Swaps in a nanobody against the S1 motif domain of polyribonucleotide nucleotidyltransferase

Target, the S1 motif domain of Magnetococcus marinus polyribonucleotide nucleotidyltransferase: GQVYEGKVVRITDFGAFVNILPNKDGLVHISQLANRRVQNVTDVVKEGDVVTVKVLDVDRQGRVKLTMK

Starting nanobody, numbered sequentially along the chain: EVQLVESGGGLVQPGGSLRLSCAASGGTDRFGVMGWFRQAPGKEREFVAAITTYWGLTAYADSVKGRFTISADNSKNTAYLQMNSLKPEDTAVYYCAKMRTPYSYDWGQGTLVTVSS

The two are predicted to dock like this:
């Protein structure tokens, strides 16, 4: 799949929102941050980080699911 | 190095249509994002539309939703902006952009779109 670079714009307990297009964010769920169990999202990423992601899925509501794995 | 060549600008009456093209060449690109920005006289450059070229995810500025459609032809490394129902406030220089990083884009030279009655 195509690789994108995105900017982390918001951190939550369950993951990180990453901007991949102007006006469009996707979610990297905590389970998708690394190839290991991640206890805290902030152990891996912080707001403003540039991260490499792939699109896993786009649901019917247009919500974009991302992975960093 | 990426080169971006816009075409398709011109003078059109309100309610008319134009199709802009942006052909990309050169460089290595691991970011599949192309888009359009515009700059009207005396205003800052503003986002219009963007597309992820392989997945086909799109984003639009609110001011153009329903009137403009962005698309891509990956075999030609080209993005298109179909502009329908044009209004005088759409008058601007339209710049093609290709994402290098989330903070920066490569820019074309721009193509002028004038919407005037």
């Amino acid at each position: 799949g195509q690789v994108y670079e995105g900017k982390v714009v918001r951190i939550t307990d369950f993951g990180a929102f990453v901007n991949i297009l102007p006006n469009k964010d996707g979610l990297v769920h905590i389970s998708q941050l690394a190839n290991r169990r991640v206890q805290n999202v902030t152990d891996v990423v912080k707001e403003g980080d540039v991260v490499t992601v792939k699109v896993l899925d786009v649901d019917r509501q247009g919500r974009v699911k991302l992975t960093m794995k | 190095e990426v080169q971006l060549v816009e075409s398709g600008g011109g003078l059109v009456q309100p309610g008319g249509s134009l199709r802009l093209s942006c052909a990309a060449s050169g460089g290595t690109d691991r970011f599949g994002v192309m888009g359009w920005f515009r700059q009207a006289p005396g205003k800052e450059r503003e986002f219009v539309a963007a597309i992820t070229t392989y997945w086909g995810l799109t984003a639009y500025a609110d001011s153009v939703k329903g009137r403009f459609t962005i698309s891509a032809d990956n075999s030609k490394n080209t993005a298109y902006l179909q502009m329908n129902s044009l209004k005088p406030e759409d008058t601007a220089v339209y710049y093609c952009a290709k994402m290098r990083t989330p903070y920066s884009y490569d820019w074309g030279q721009g193509t002028l779109v004038t919407v005037s009655s």

All structures and binding changes here came from a computer model judging predicted interfaces, and none was measured.

Trial 1. The binder took T52->N in CDR2 and Y103->G in CDR3. The starting design, the first incumbent, had no reliable docking position, so neither old residue had known contacts. Predicted binding stayed about the same, and the incumbent remained. Exchanging one small polar side chain for another and removing a ring left the placement uncertain.

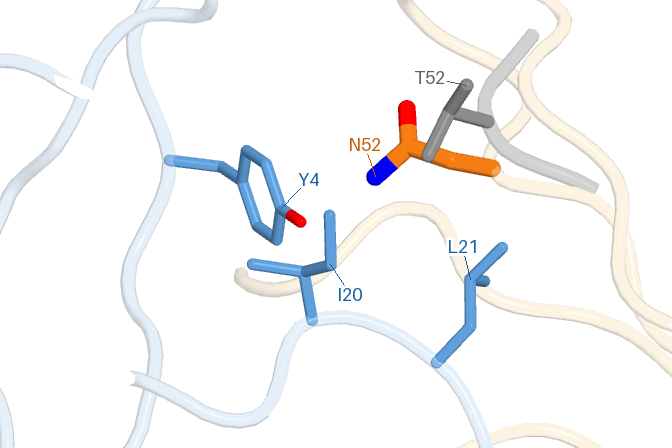
Binder T52->N near target Y4, I20 and L21, with the old side chain gray, the new one orange and target residues blue, as in all the close-ups. Here and below, any dashes link polar atoms that lie close in one sampled model; some don't hold up in repeat predictions, and the text doesn't count them.

Trial 2. W55->F in CDR2 came with P102->S in CDR3, again at positions without established partners. The pair was expected to make little difference and was not kept. The model did place this variant: F55 lay against target V55 and V58, while S102 touched target E5 and hydrogen-bonded to it through the binder backbone. Those contacts did not amount to a predicted gain.

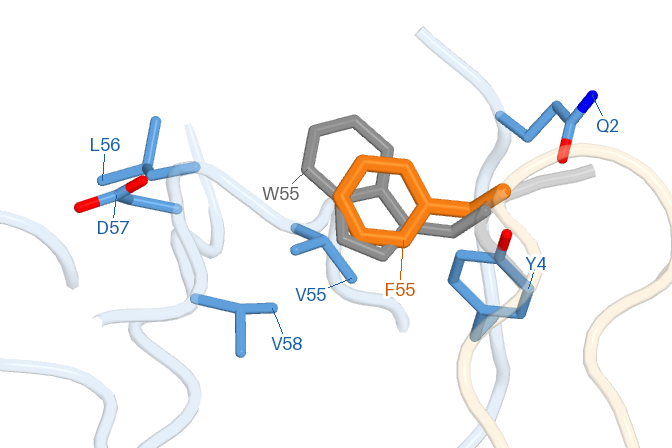
Binder W55->F with target Q2, Y4 and V55 through V58.

Trial 3. Next came binder L57->S in CDR2 and Y103->F, neither with assignable contacts. Together they were predicted to weaken binding and were dropped. The variant had no dependable pose. Serine gives up leucine's hydrophobic surface and phenylalanine lacks tyrosine's hydroxyl, but either could have mattered.

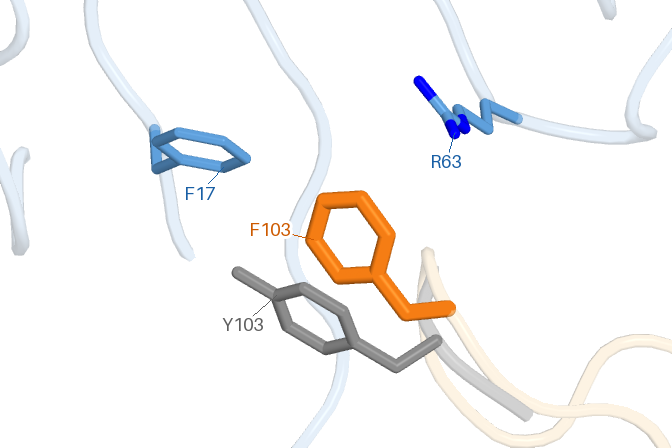
Binder Y103->F near target F17 and R63, with the old binder overlaid on the new pose.

Trial 4. T52->F and L57->F put two aromatic rings into the binder's CDR2, where the old residues' partners were unknown. The result was a predicted loss, so the starting design stayed. Docking remained uncertain, and adding hydrophobic bulk was apparently not enough.

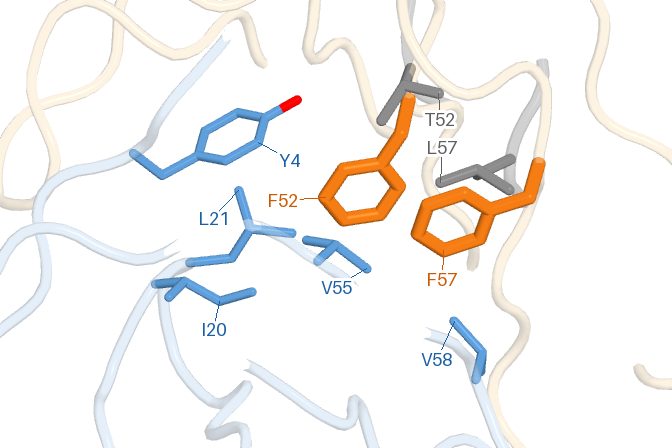
Binder L57->F and T52->F with target Y4, I20, L21, V55 and V58, the old binder overlaid on the new pose.

Trial 5. Binder L57->F was paired with F31->V in CDR1, another residue without known contacts. This combination was expected to hurt and was discarded. No trustworthy pose emerged. Two losses now shared F57, which cast suspicion on a ring there, although it was never tested alone.

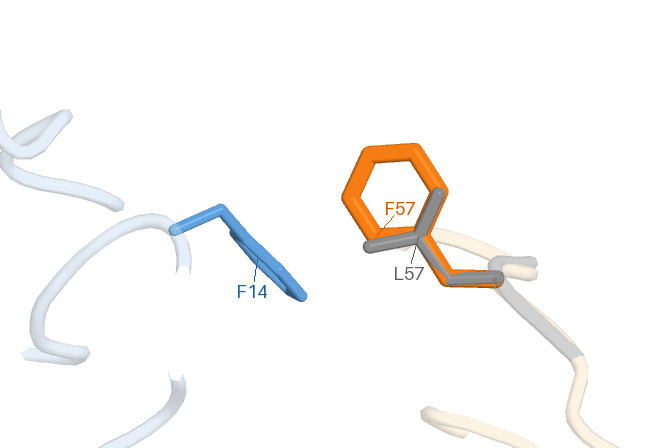
Binder L57->F near target F14, with the old binder overlaid on the new pose.

Trial 6. Y103->E was made alone, on a binder tyrosine with no established partner. It was predicted to destabilize the complex and was not retained. Trading a ring for a negative charge seemed unfavorable here, but without a reliable pose, contacts could not explain why.

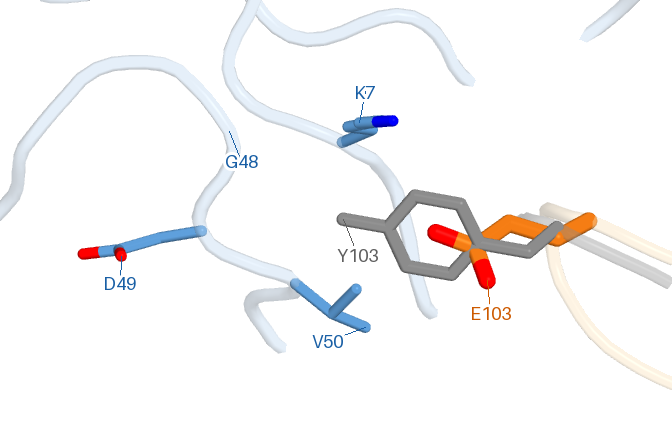
Binder Y103->E near target K7, G48, D49 and V50.

Trial 7. The binder's CDR2 received A50->P and T58->G, with the contacts of both old residues undetermined. The model predicted weaker binding, and the incumbent held. The variant's placement was uncertain too. Proline removes a backbone hydrogen-bond donor and glycine adds flexibility, so either might have disturbed the strands supporting the loop.

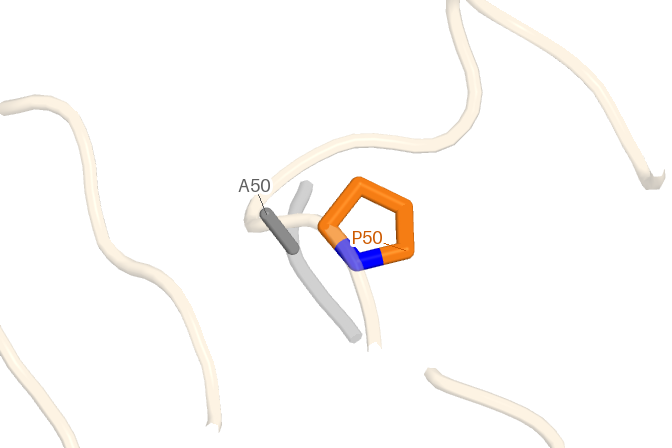
Binder A50->P, with the old binder overlaid on the new pose and no target residue close enough to draw.

Trial 8. T52->I and L57->I were applied to the binder, whose T52 and L57 still had no defined partners. The pair was predicted to strengthen binding and became the incumbent. In a now credible pose, I52 rested on target Y4 and L21, and I57 on target K24, V55, V58 and V64. These strand residues offer a largely hydrophobic surface, lysine's carbon chain included. Compact, branched isoleucine plausibly suited it better than the rings of trial 4, though the two swaps could not be credited separately.

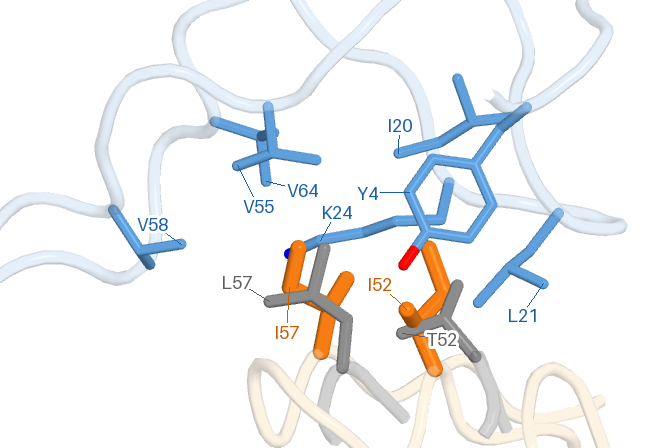
Binder L57->I and T52->I with target Y4, I20, L21, K24, V55, V58 and V64.

Trial 9. Y54->R and I57->R both fell in CDR2. Binder Y54 had only grazed target Q2 and Y4, whereas I57 sat against K24 and the three valines. A large predicted loss followed, and the swaps were rejected. The model could no longer place the binder reliably. R57 was the likelier culprit, since it would bring a positive charge to a hydrophobic patch beside a lysine.

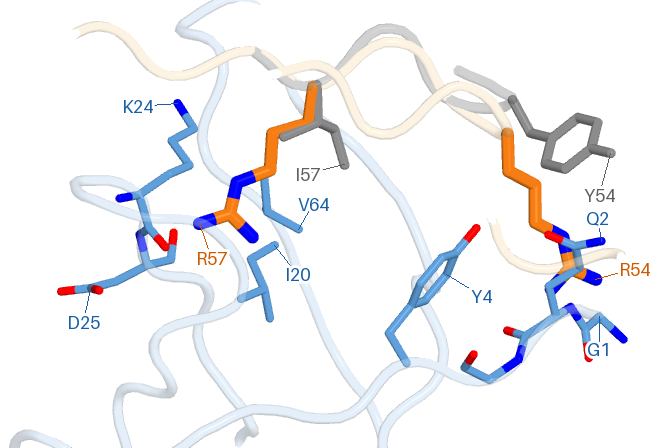
Binder I57->R and Y54->R with target G1 through Y4, I20, K24, D25 and V64, the variant overlaid on the earlier pose.

Trial 10. G32->R changed a CDR1 glycine that had no consistent contact with the target. The swap was expected to help and was carried forward. Binder R32 leaned on target Q2 and hydrogen-bonded to the backbone of V3. Its long side chain probably extended the interface to a backbone group that glycine could not reach.

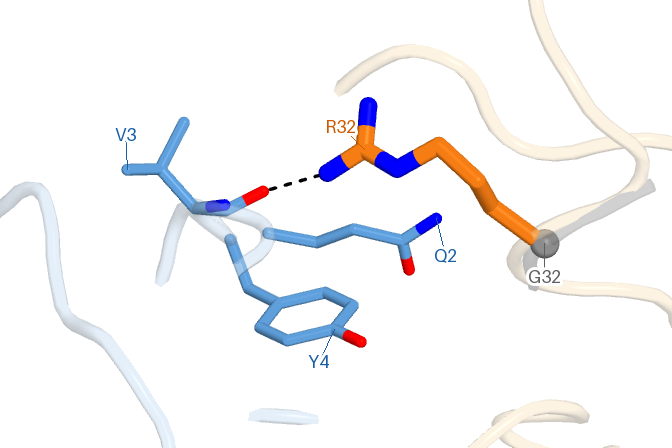
Binder G32->R with target Q2, V3 and Y4.

Trial 11. A50->F replaced a binder alanine that lay against target L21. It was predicted to destabilize the complex severely, leaving the incumbent in place. The well-defined pose disappeared. Phenylalanine is chemically a reasonable partner for leucine, so lack of room was the likely problem.

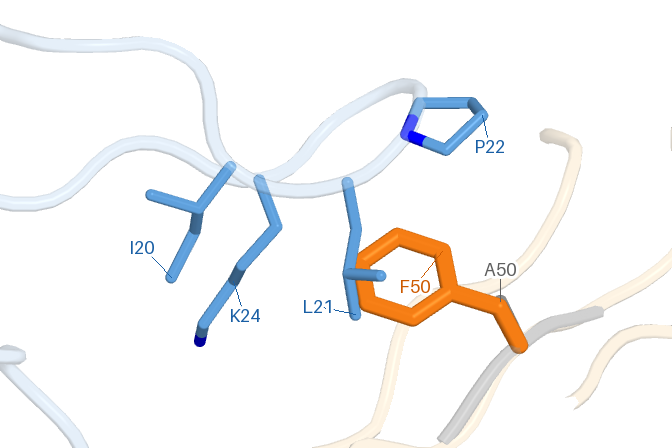
Binder A50->F with target I20, L21, P22 and K24, the variant overlaid on the earlier pose.

Trial 12. A50->K was combined with M99->P in CDR3. Both original binder residues touched target L21. Predicted binding weakened sharply, and neither swap was kept. The pose became unreliable. Lysine could have crowded L21 with a charged side chain, while proline could have removed methionine's packing and bent CDR3. The two effects were not separable.

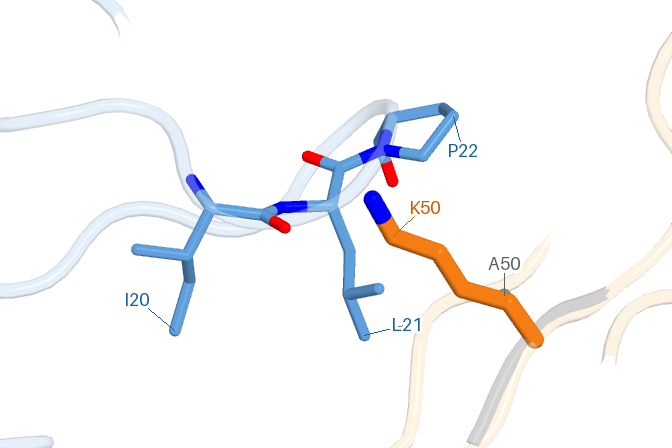
Binder A50->K with target I20, L21 and P22, the variant overlaid on the earlier pose.

Trial 13. Y54->R came with P102->A. Binder Y54 had brushed target Q2 and Y4, and P102 had brushed E5 and G6. Essentially no change in binding was predicted, so the incumbent stood. R54 made marginal contact with target G1, Q2 and Y4, A102 did so with E5, and binder Y103 gained packing on target V50. Both swapped positions looked peripheral, and the tolerance of R54 pointed further toward R57 as the trouble in trial 9.

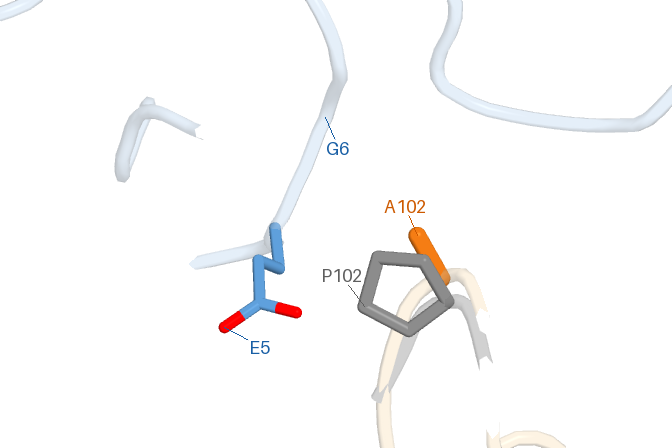
Binder P102->A beside target E5 and G6.

Trial 14. V33->I in CDR1 was joined by P102->A. Binder V33 had rested on target Y4, while P102 only skimmed E5 and G6. This was a predicted gain, and both swaps entered the incumbent. I33 stayed on Y4, and A102 had no lasting contact. Binder R32 now also lay on Y4, and binder A59 reached target K24. Isoleucine's extra carbon may have snugged up the fit around the tyrosine ring. That would agree with P102->A doing little in trial 13, but V33->I was not isolated.

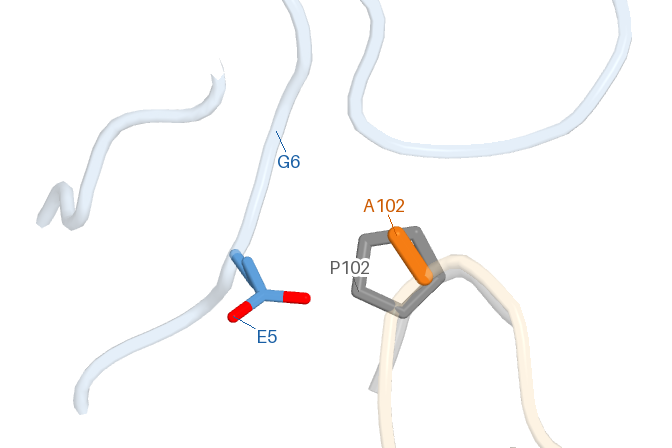
Binder P102->A with target E5 and G6 drawn.

Trial 15. A50->R was tested alone, on the binder alanine touching target L21. It was expected to hurt badly and was set aside. No convincing pose survived. With phenylalanine, lysine and arginine all giving large predicted losses, two of them as single swaps, size was the simplest shared explanation.

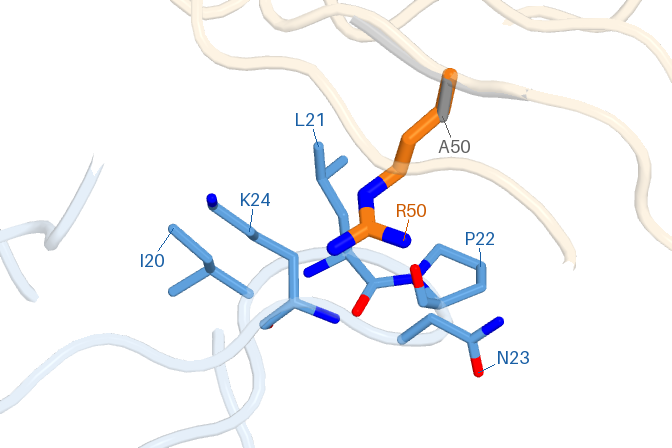
Binder A50->R with target I20 through K24, the variant overlaid on the earlier pose.

Trial 16. R32->N shortened the binder residue that hydrogen-bonded to the target's V3 backbone and lay along Y4. The swap was predicted to weaken binding, so arginine stayed. N32 formed a hydrogen bond to target Q2 instead, and binder W55 picked up contact with target D57. Asparagine apparently lacked the reach to keep arginine's two interactions, and the new ones did not compensate.

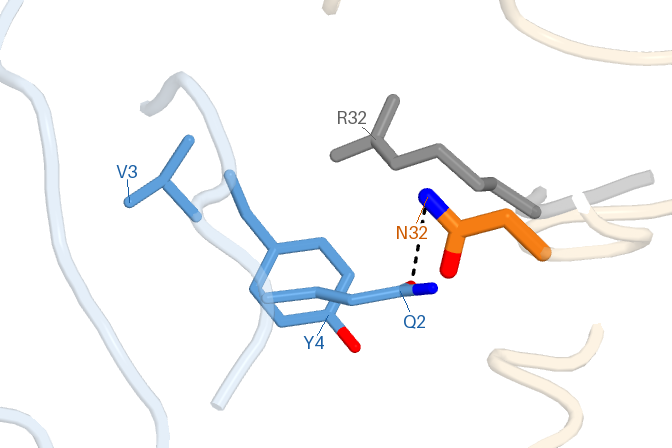
Binder R32->N with target Q2, V3 and Y4.

Trial 17. The swaps were I33->D and, in CDR2, A59->T. Binder I33 had contacted target Y4, and A59 had contacted L21 and K24. The pair was predicted to destabilize the complex greatly and was not adopted. The docking lost its definition. Aspartate would put a charge where a hydrocarbon met the ring, and threonine might crowd a close contact, so either could have been responsible.

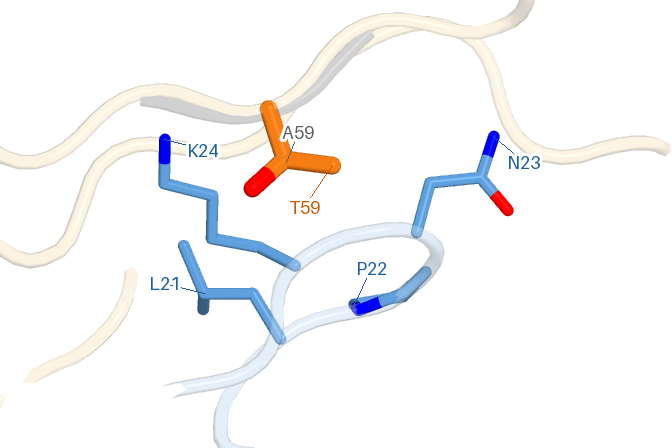
Binder A59->T with target L21 through K24, the variant overlaid on the earlier pose.

Trial 18. W55->L replaced the binder tryptophan lying on target Y4 and V55. The outcome was a predicted loss, and the incumbent was unchanged. L55 touched the same two residues, and the backbone of binder T58 gained a hydrogen bond to target K24, so the contacts alone did not explain the result. Leucine probably covered less of the surface than a broad aromatic ring.

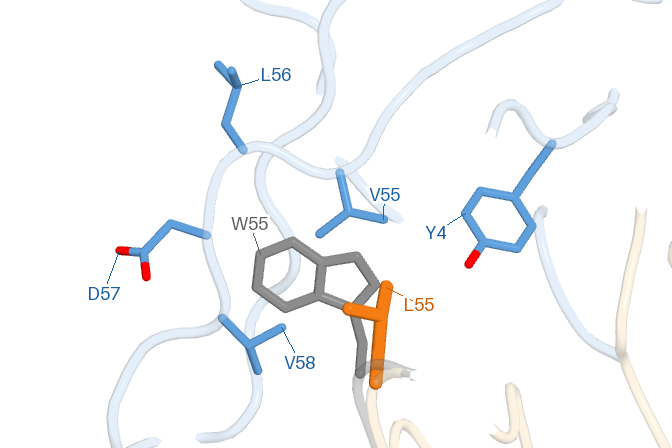
Binder W55->L with target Y4 and V55 through V58.

Trial 19. I33->Y and I52->N altered two binder residues that met target Y4, with I52 also touching L21. They were predicted to weaken binding drastically and were discarded. The binder no longer had a reliable placement. Tyrosine may have been too large at 33, and asparagine too polar for the hydrophobic contact at 52, but their shares were unknown.

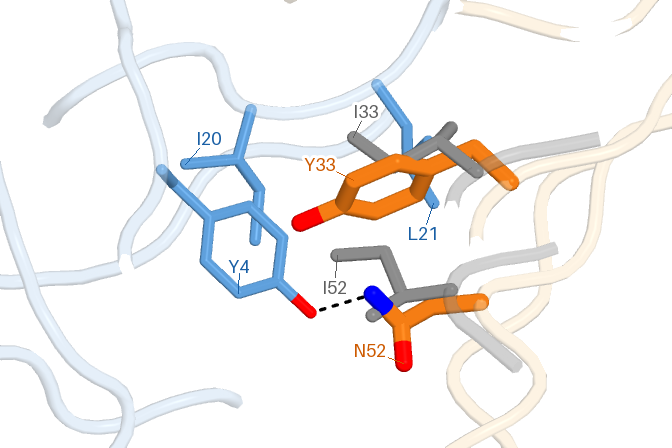
Binder I33->Y and I52->N with target Y4, I20 and L21.

The best design overall came from trial 14 and carried G32->R, V33->I, T52->I, L57->I and P102->A. It had a confidently modelled interface and was predicted to bind far better than the start.

Final nanobody: EVQLVESGGGLVQPGGSLRLSCAASGGTDRFRIMGWFRQAPGKEREFVAAIITYWGITAYADSVKGRFTISADNSKNTAYLQMNSLKPEDTAVYYCAKMRTAYSYDWGQGTLVTVSS

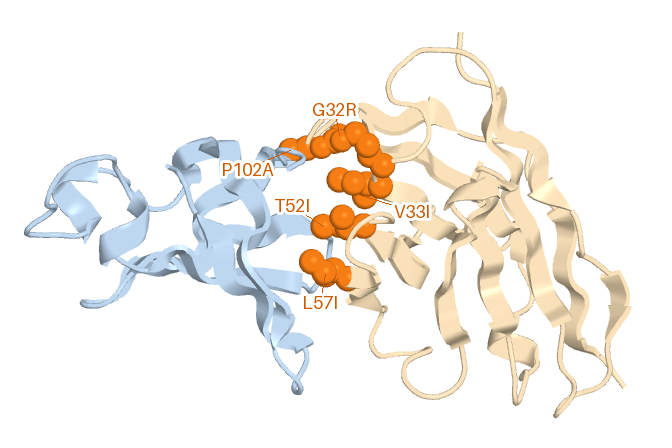
The whole final complex, with the target pale blue, the binder pale orange and side chains that differ from the start as orange spheres.

For this target, the predictions favored close hydrophobic packing over Y4, L21, K24 and the valines at 55, 58 and 64, supplied mainly by CDR1 and CDR2. The preferred binder had branched aliphatic residues at 33 and 52 against target Y4, and another at 57 against the valines. A large aromatic at 55 covered target Y4 and V55, while alanines at 50 and 59 sat close to target L21. At 32, long, hydrogen-bonding arginine reached the target's V3 backbone. The binder framework contributed too, with F47 on target P22 and the Y60 backbone hydrogen-bonded to target N23.

The predictions argued most clearly against bulk at binder position 50 and against shrinking R32 or W55. Less certainly, because the swaps came in pairs, they disfavored charged, polar or aromatic replacements for the isoleucines at 33, 52 and 57. Binder positions 54 and 102 appeared more forgiving.